Biochemist: The target is the thiamine biosynthesis protein ThiJ from Actinomycetes.

Target sequence: MVDGRRRVVMPLPDNDFDTTEAAVSWKAFVQSGCEVTFATEYGRVAACDQRLLSSGWLHPLPAQEEAVVAYDEMIQTAAFSSPITYRAIEADDFDAIHLSGGHAKGMRQYLDSTVLQRKVVDFVRADKLVGAVCHGVLVPARAIDPATGKSVLDGRRVTTLTKPLEKWAFRTTVLRVGCRYRTYWKYTETEVRAAVGTTGAMLRGETVESPFIVEDGRFLTGRYPLDVALYAETFVRMLADAHHQDA

Starting binder: MYELSEEEKKEYIRFMYGDGEGDLTDEQVEKIFQFFEERNVFTEEGAHLLNEEFTEEFVRDLLNR

Predicted structure:
């Protein structure tokens, strides 16, 4: 632990993470003074979903220029070139975990990782900040606390990639890239609704055109790239509030 | 243009109209698939039908005919 610096771990799949959800968040974290550590399953250097980096017929969901610029900066850092493994993540080494999403099938490596899911349980038990965007909310949704037998999201208020947004993404991309953007057969929203249970809530927000996040205790969630600026700003504020409390 | 296999076309149908929960039987998927193929839905020329005309309500009505 470096004195006075907030430490964030960002787990990623080897490939296919969303450019904006990772890189715009990362940029906001480092600009606020956070120390960011990346993690991949086996410590390999990750790459985003390459189709998001440019426009064209085979690139149906391009990231905004700001996100592409932030990604180019992020991948040039020493931290990004030297990720730790998921197994090496320890909640005591960090103040927060940020879980980005992505549509492409390479996301399954990360979203299905029971190792990563157990690390999220550790962060929750240590009362650390857990933030997730889009498909990334599936990681805490699938993180079962052995003490309760339930998801760490049980009873919580969250958001995620909503069913209308997920349908729109597939409908607009299928003729260009086939089923490459079908992460799973089930909708993300459906699984997250099951995880929060009858006492929690999965919230959609009023519109897709306005940023929307949900803060509930030490959890922060967003739906998709439009939310990322507000999400990252709020994440940094929550870290600052927690840091002052502990000092 | 990416050329979808029959399997991929049926995967799209199950996801979009089965609401990701397995609501559609194989027979229902086949019926929608044949209807879409007759109209060239999975082509550049027919793709607009996916976005605007073949809503969940429309497909439900189709299955009840």

Structural biologist: All structures and binding changes here are computer predictions, not laboratory measurements.

Biochemist: What does M16I+E56D do to the binder? M16 lies against target K167 and R171, and E56 forms a salt bridge with K167.

Structural biologist: The modelled interface improves, making this the incumbent. I16 adds contact with target F170 and a backbone hydrogen bond to K167, while D56 pairs with both K167 and R171. A branched hydrophobe and a shorter acid may fit these basic residues better, though their contributions can't be separated.

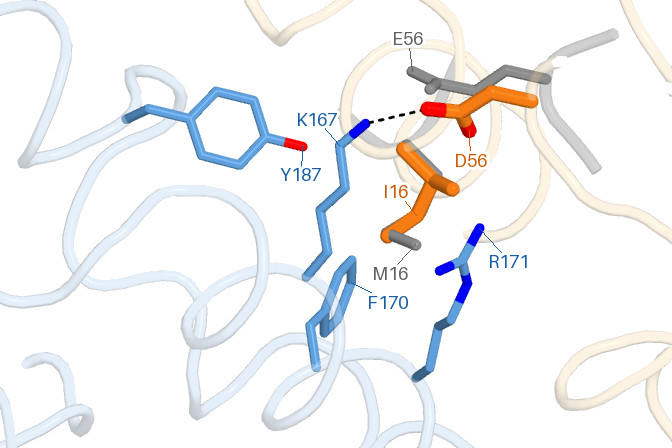
M16I+E56D beside target K167, F170, R171 and Y187, with old side chains gray, new ones orange and target residues blue. Here and below, any dashes link polar atoms that lie close in one sampled model; a bond that most other predictions lack is treated as absent in the text.

Biochemist: And L4V+E8S+I16M? L4 touches target V174 and G178, E8 touches C179, and I16 rests on K167, F170 and R171.

Structural biologist: The modelled interface deteriorates sharply, and no reliable pose emerges. Shortening two contacting side chains while undoing I16 may remove too much packing.

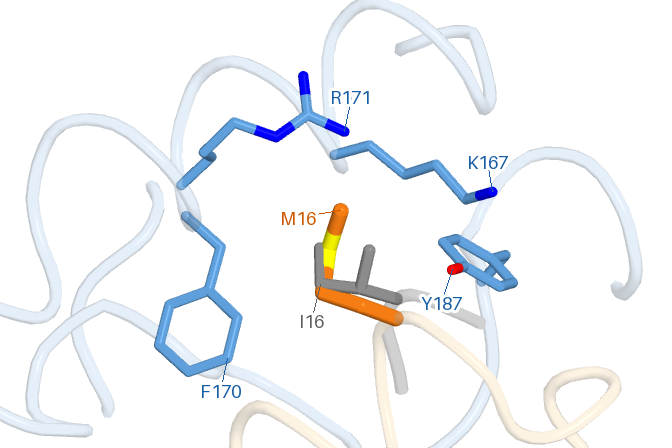
I16M with target K167, F170, R171 and Y187.

Biochemist: What about F42Y+F54M? F42 sits against target L175, while F54 has no consistent contact.

Structural biologist: The modelled interface deteriorates, so the incumbent stays. Y42 still meets L175, and M54 grazes target R171. The contacts offer no clear explanation.

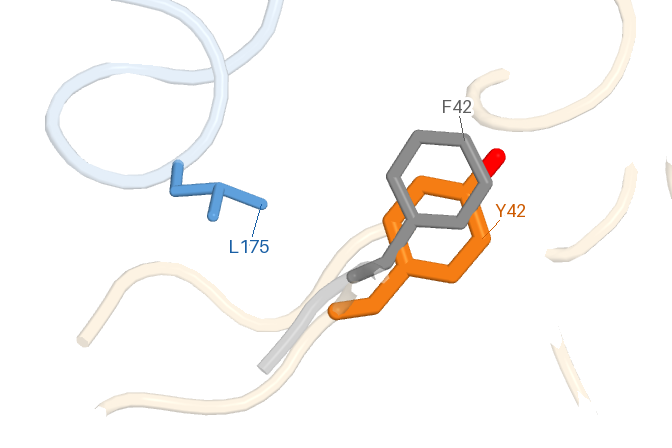
F42Y with target L175.

Biochemist: I16W+G20I enlarges the residue on target K167, F170 and R171, and replaces a loop glycine that skims W185, K186 and Y187.

Structural biologist: It brings a large deterioration in the modelled interface. W16 trades packing on target K167 for V174, I20 finds no lasting partner, and binder L4 leaves V174 and G178. The indole may be too bulky, or the loop may need glycine's flexibility.

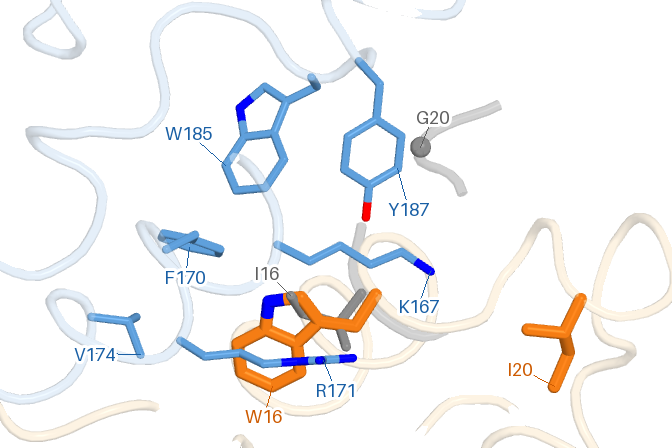
I16W+G20I with target K167, F170, R171, V174, W185 and Y187.

Biochemist: How does E8L+E21D fare? E8, in the first helix, meets target C179, and E21 brushes Y187.

Structural biologist: The modelled interface deteriorates greatly. D21 gains a salt bridge to target K186, but L8 loses C179, and binder Y2 loses its backbone hydrogen bond to L175. The new ion pair apparently cannot offset a loosened N-terminus.

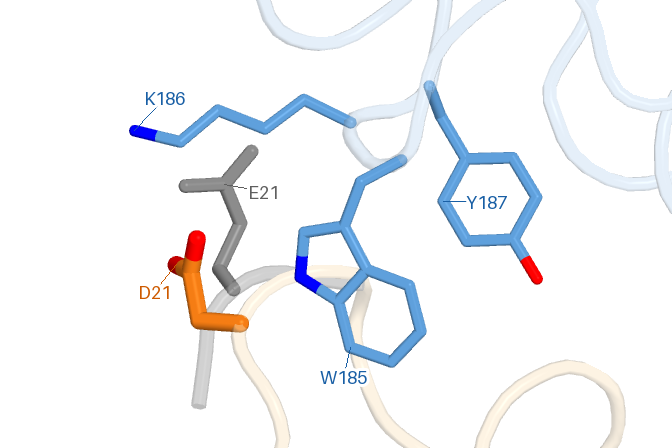
E21D with target W185, K186 and Y187.

Biochemist: And E11A+Y17R? E11 leans on target W185, and Y17 only grazes R171.

Structural biologist: Here the modelled interface deteriorates severely, leaving no trustworthy pose. Alanine may be too short to reach W185, and arginine could be repelled by this basic patch.

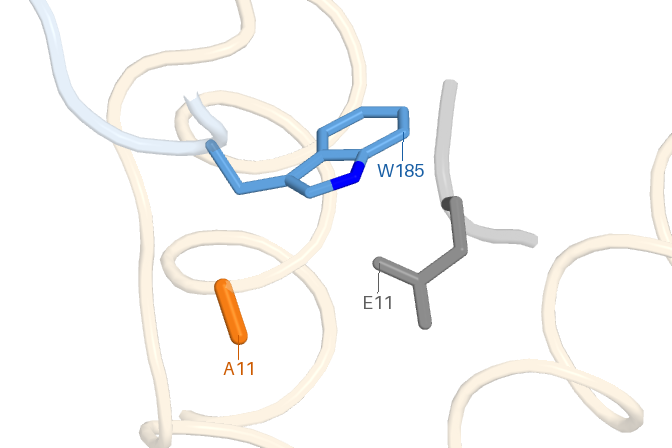
E11A, laid onto the earlier design's pose, with target W185.

Biochemist: Take E8V+D56S. E8 contacts target C179, and D56 bridges K167 and R171.

Structural biologist: The modelled interface deteriorates markedly. V8 keeps C179, but S56 scarcely reaches K167, and binder I16 slips off F170. Losing the charge, and the salt bridges with it, is a plausible cause.

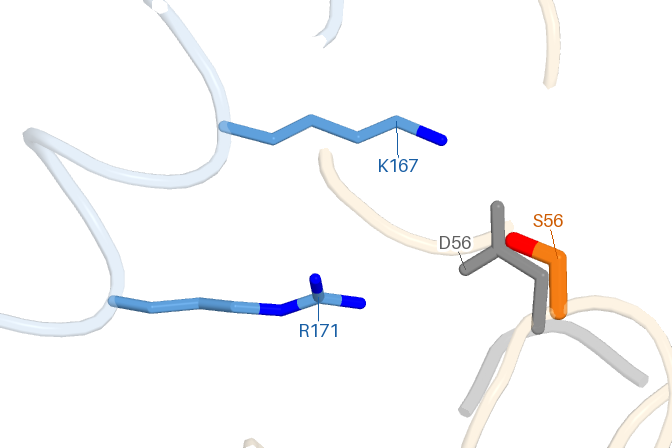
D56S with target K167 and R171.

Biochemist: What happens with Y12W+E21I? Y12 nestles against target F170, R171 and V174, while E21 skims Y187.

Structural biologist: A steep deterioration of the modelled interface follows, with no dependable pose. Tryptophan may overfill tyrosine's space, although removing the loop's acid could also matter.

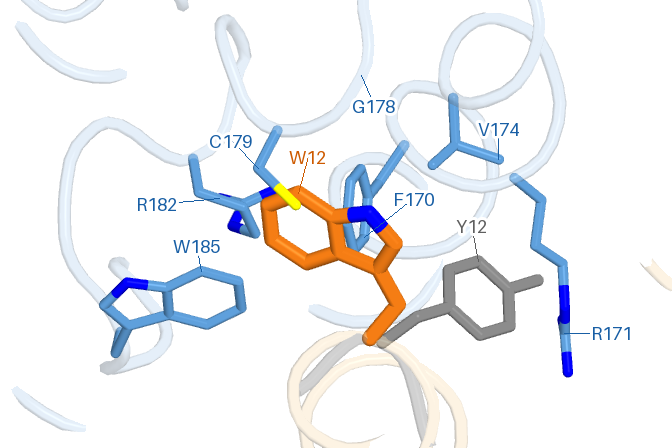
Y12W, laid onto the earlier design's pose, with target F170, R171, V174, G178, C179, R182 and W185.

Biochemist: And Y2N+E11N? Y2 covers target R176, V177 and G178 and hydrogen-bonds to L175, backbone to backbone. E11 touches W185.

Structural biologist: The modelled interface deteriorates substantially. The binder shifts, and neither asparagine holds a contact. These short polar groups probably cannot replace the surface of the ring and the longer acid.

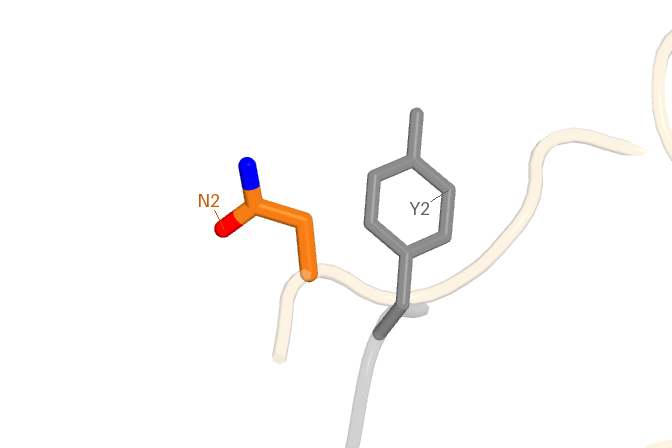
Y2N, with the old binder laid onto the new pose and no target residue near enough to draw.

Biochemist: E8W+E11R replaces the glutamates on target C179 and W185. What follows?

Structural biologist: The modelled interface deteriorates drastically, and the binder's placement becomes uncertain. Added bulk may crowd the site, and swapping acids for a positive charge near target R182 could hurt too.

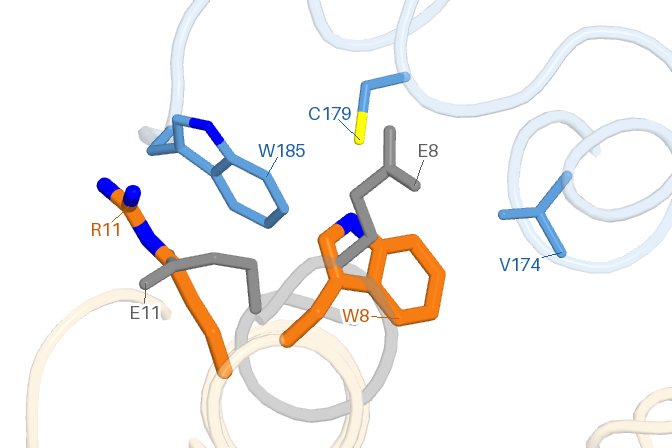
E8W+E11R with target V174, C179 and W185.

Biochemist: What about E8D+L50W? E8 rests on target C179, and L50, in the third helix, lightly touches R171 and V174.

Structural biologist: This pair makes the modelled interface deteriorate. D8 retains C179 and W50 settles on V174. Binder E21 gains a salt bridge to target K186, but D19 loses its bridge to K167, so the larger ring may nudge the binder out of place.

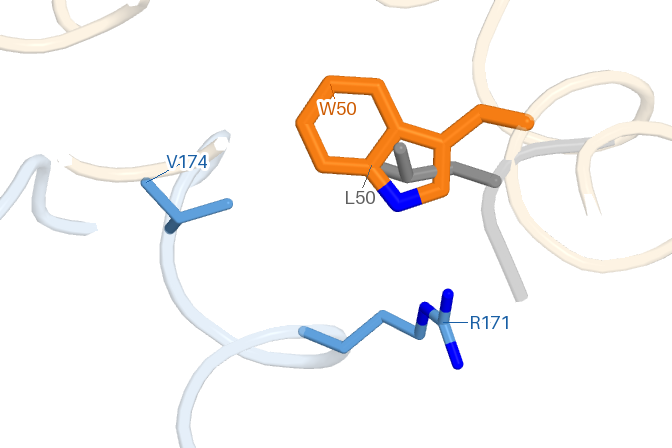
L50W with target R171 and V174.

Biochemist: And Y2K+E8Y? Y2 spans target L175 through G178, and E8 meets C179.

Structural biologist: The modelled interface deteriorates heavily. Y8 reaches target F170, V174, G178 and C179, hydrogen-bonding to the C179 backbone. Yet K2 holds nothing, and binder L4 loses V174 and G178. The new ring may displace L4, while lysine seems a poor substitute for Y2.

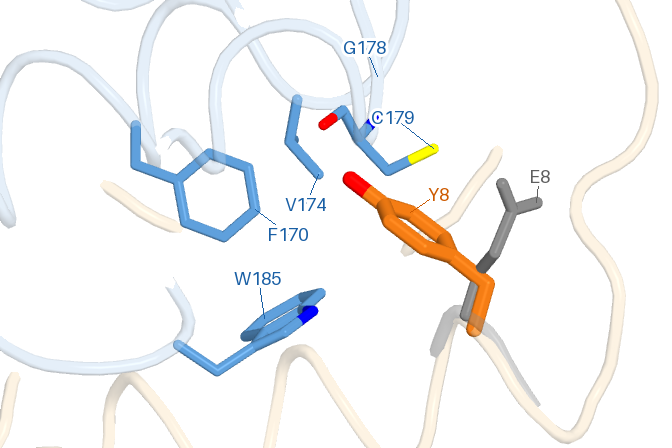
E8Y with target F170, V174, G178, C179 and W185.

Biochemist: Consider F15M+N51Y. F15 sits among target E166, F170, R182, W185 and Y187, with a backbone hydrogen bond to Y187. N51 grazes R171 and T172.

Structural biologist: The modelled interface deteriorates by a wide margin. Y51 lies against R171 and T172, but M15 gives up E166 and Y187 for C179, and binder Y2 loses much of its hold. This aromatic pocket probably prefers a ring.

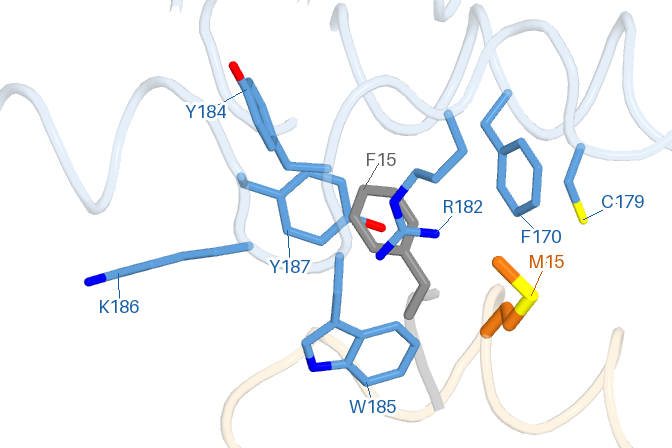
F15M with target F170, C179, R182, Y184, W185, K186 and Y187.

Biochemist: And F15W+V41A+N51I? F15 occupies that pocket, V41 has no regular partner, and N51 brushes target R171 and T172.

Structural biologist: The modelled interface improves, and this becomes the incumbent. W15 keeps phenylalanine's contacts and adds a hydrogen bond to the backbone of target W185. I51 rests on T172, and A41 skims L175. Binder E11 gains a salt bridge to target R182, and binder R14 meets W185. The indole plausibly supplies both packing and a donor, though no substitution is tested alone.

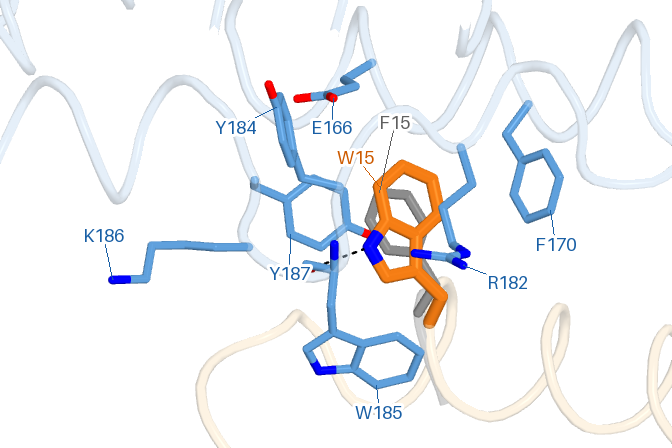
F15W with target E166, F170, R182, Y184, W185, K186 and Y187.

Biochemist: What does M1F+D19W do? M1 hardly touches target L175, while D19 forms salt bridges with K163 and K167.

Structural biologist: The modelled interface deteriorates strongly. F1 lies on target L175 and R176, but W19 merely grazes K163, and binder L50 and F54 lose backbone hydrogen bonds to R171. The lysines likely need an acidic partner.

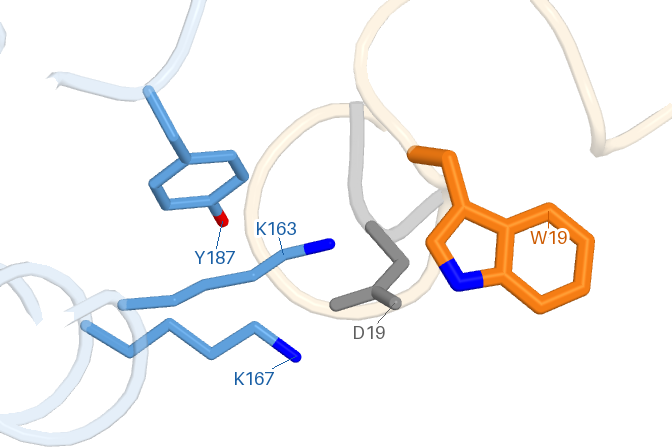
D19W with target K163, K167 and Y187.

Biochemist: And E11F+Y12V+R14F? E11 contacts target C179 and W185 and pairs with R182. Y12 lies on F170, R171 and V174, and R14 on W185.

Structural biologist: The modelled interface deteriorates profoundly, with no credible pose. Removing both an ion pair and tyrosine's broad packing may be too costly.

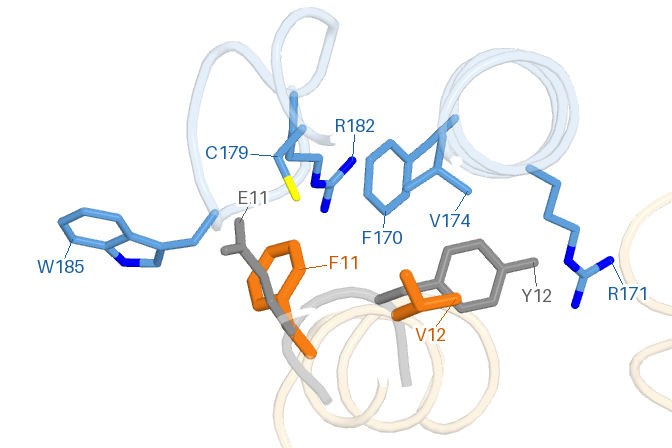
E11F+Y12V with target F170, R171, V174, C179, R182 and W185.

Biochemist: Which design comes out best?

Structural biologist: The incumbent, carrying F15W+M16I+V41A+N51I+E56D. Its modelled interface is greatly improved over the start and is confidently predicted.

Final binder: MYELSEEEKKEYIRWIYGDGEGDLTDEQVEKIFQFFEERNAFTEEGAHLLIEEFTDEFVRDLLNR

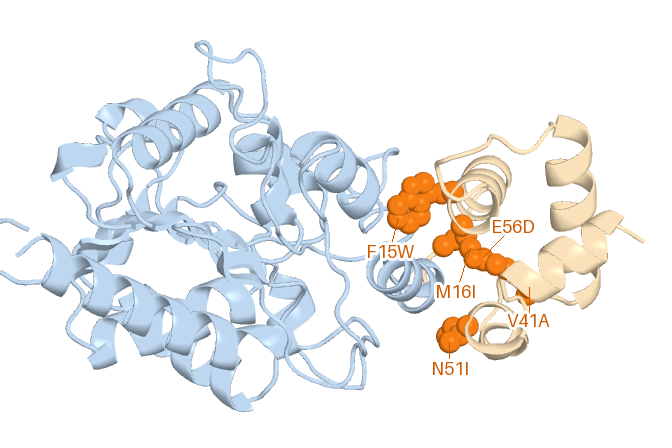
The final complex, target pale blue and binder pale orange, with side chains that differ from the start as orange spheres.

Biochemist: What does this target want from a binder?

Structural biologist: Substitutions always come in groups, so individual preferences are inferences. The predictions favor a first helix offering tyrosine at 12, tryptophan at 15 and isoleucine at 16 around target F170, with W15 reaching W185 and Y187. They favor acids facing the target's basic residues: E11 at R182, D19 at K163 and K167, and D56 at K167 and R171. Binder Y2, L4 and E8 hold the target's stretch from V174 to C179, while hydrophobic F42, L50 and I51 cover L175 and T172.

They argue against neutralizing those acids, replacing Y2 or E8, dropping the ring at 15, or forcing tryptophan into 12, 16 or 50. A new contact seems worth little when it unseats established ones.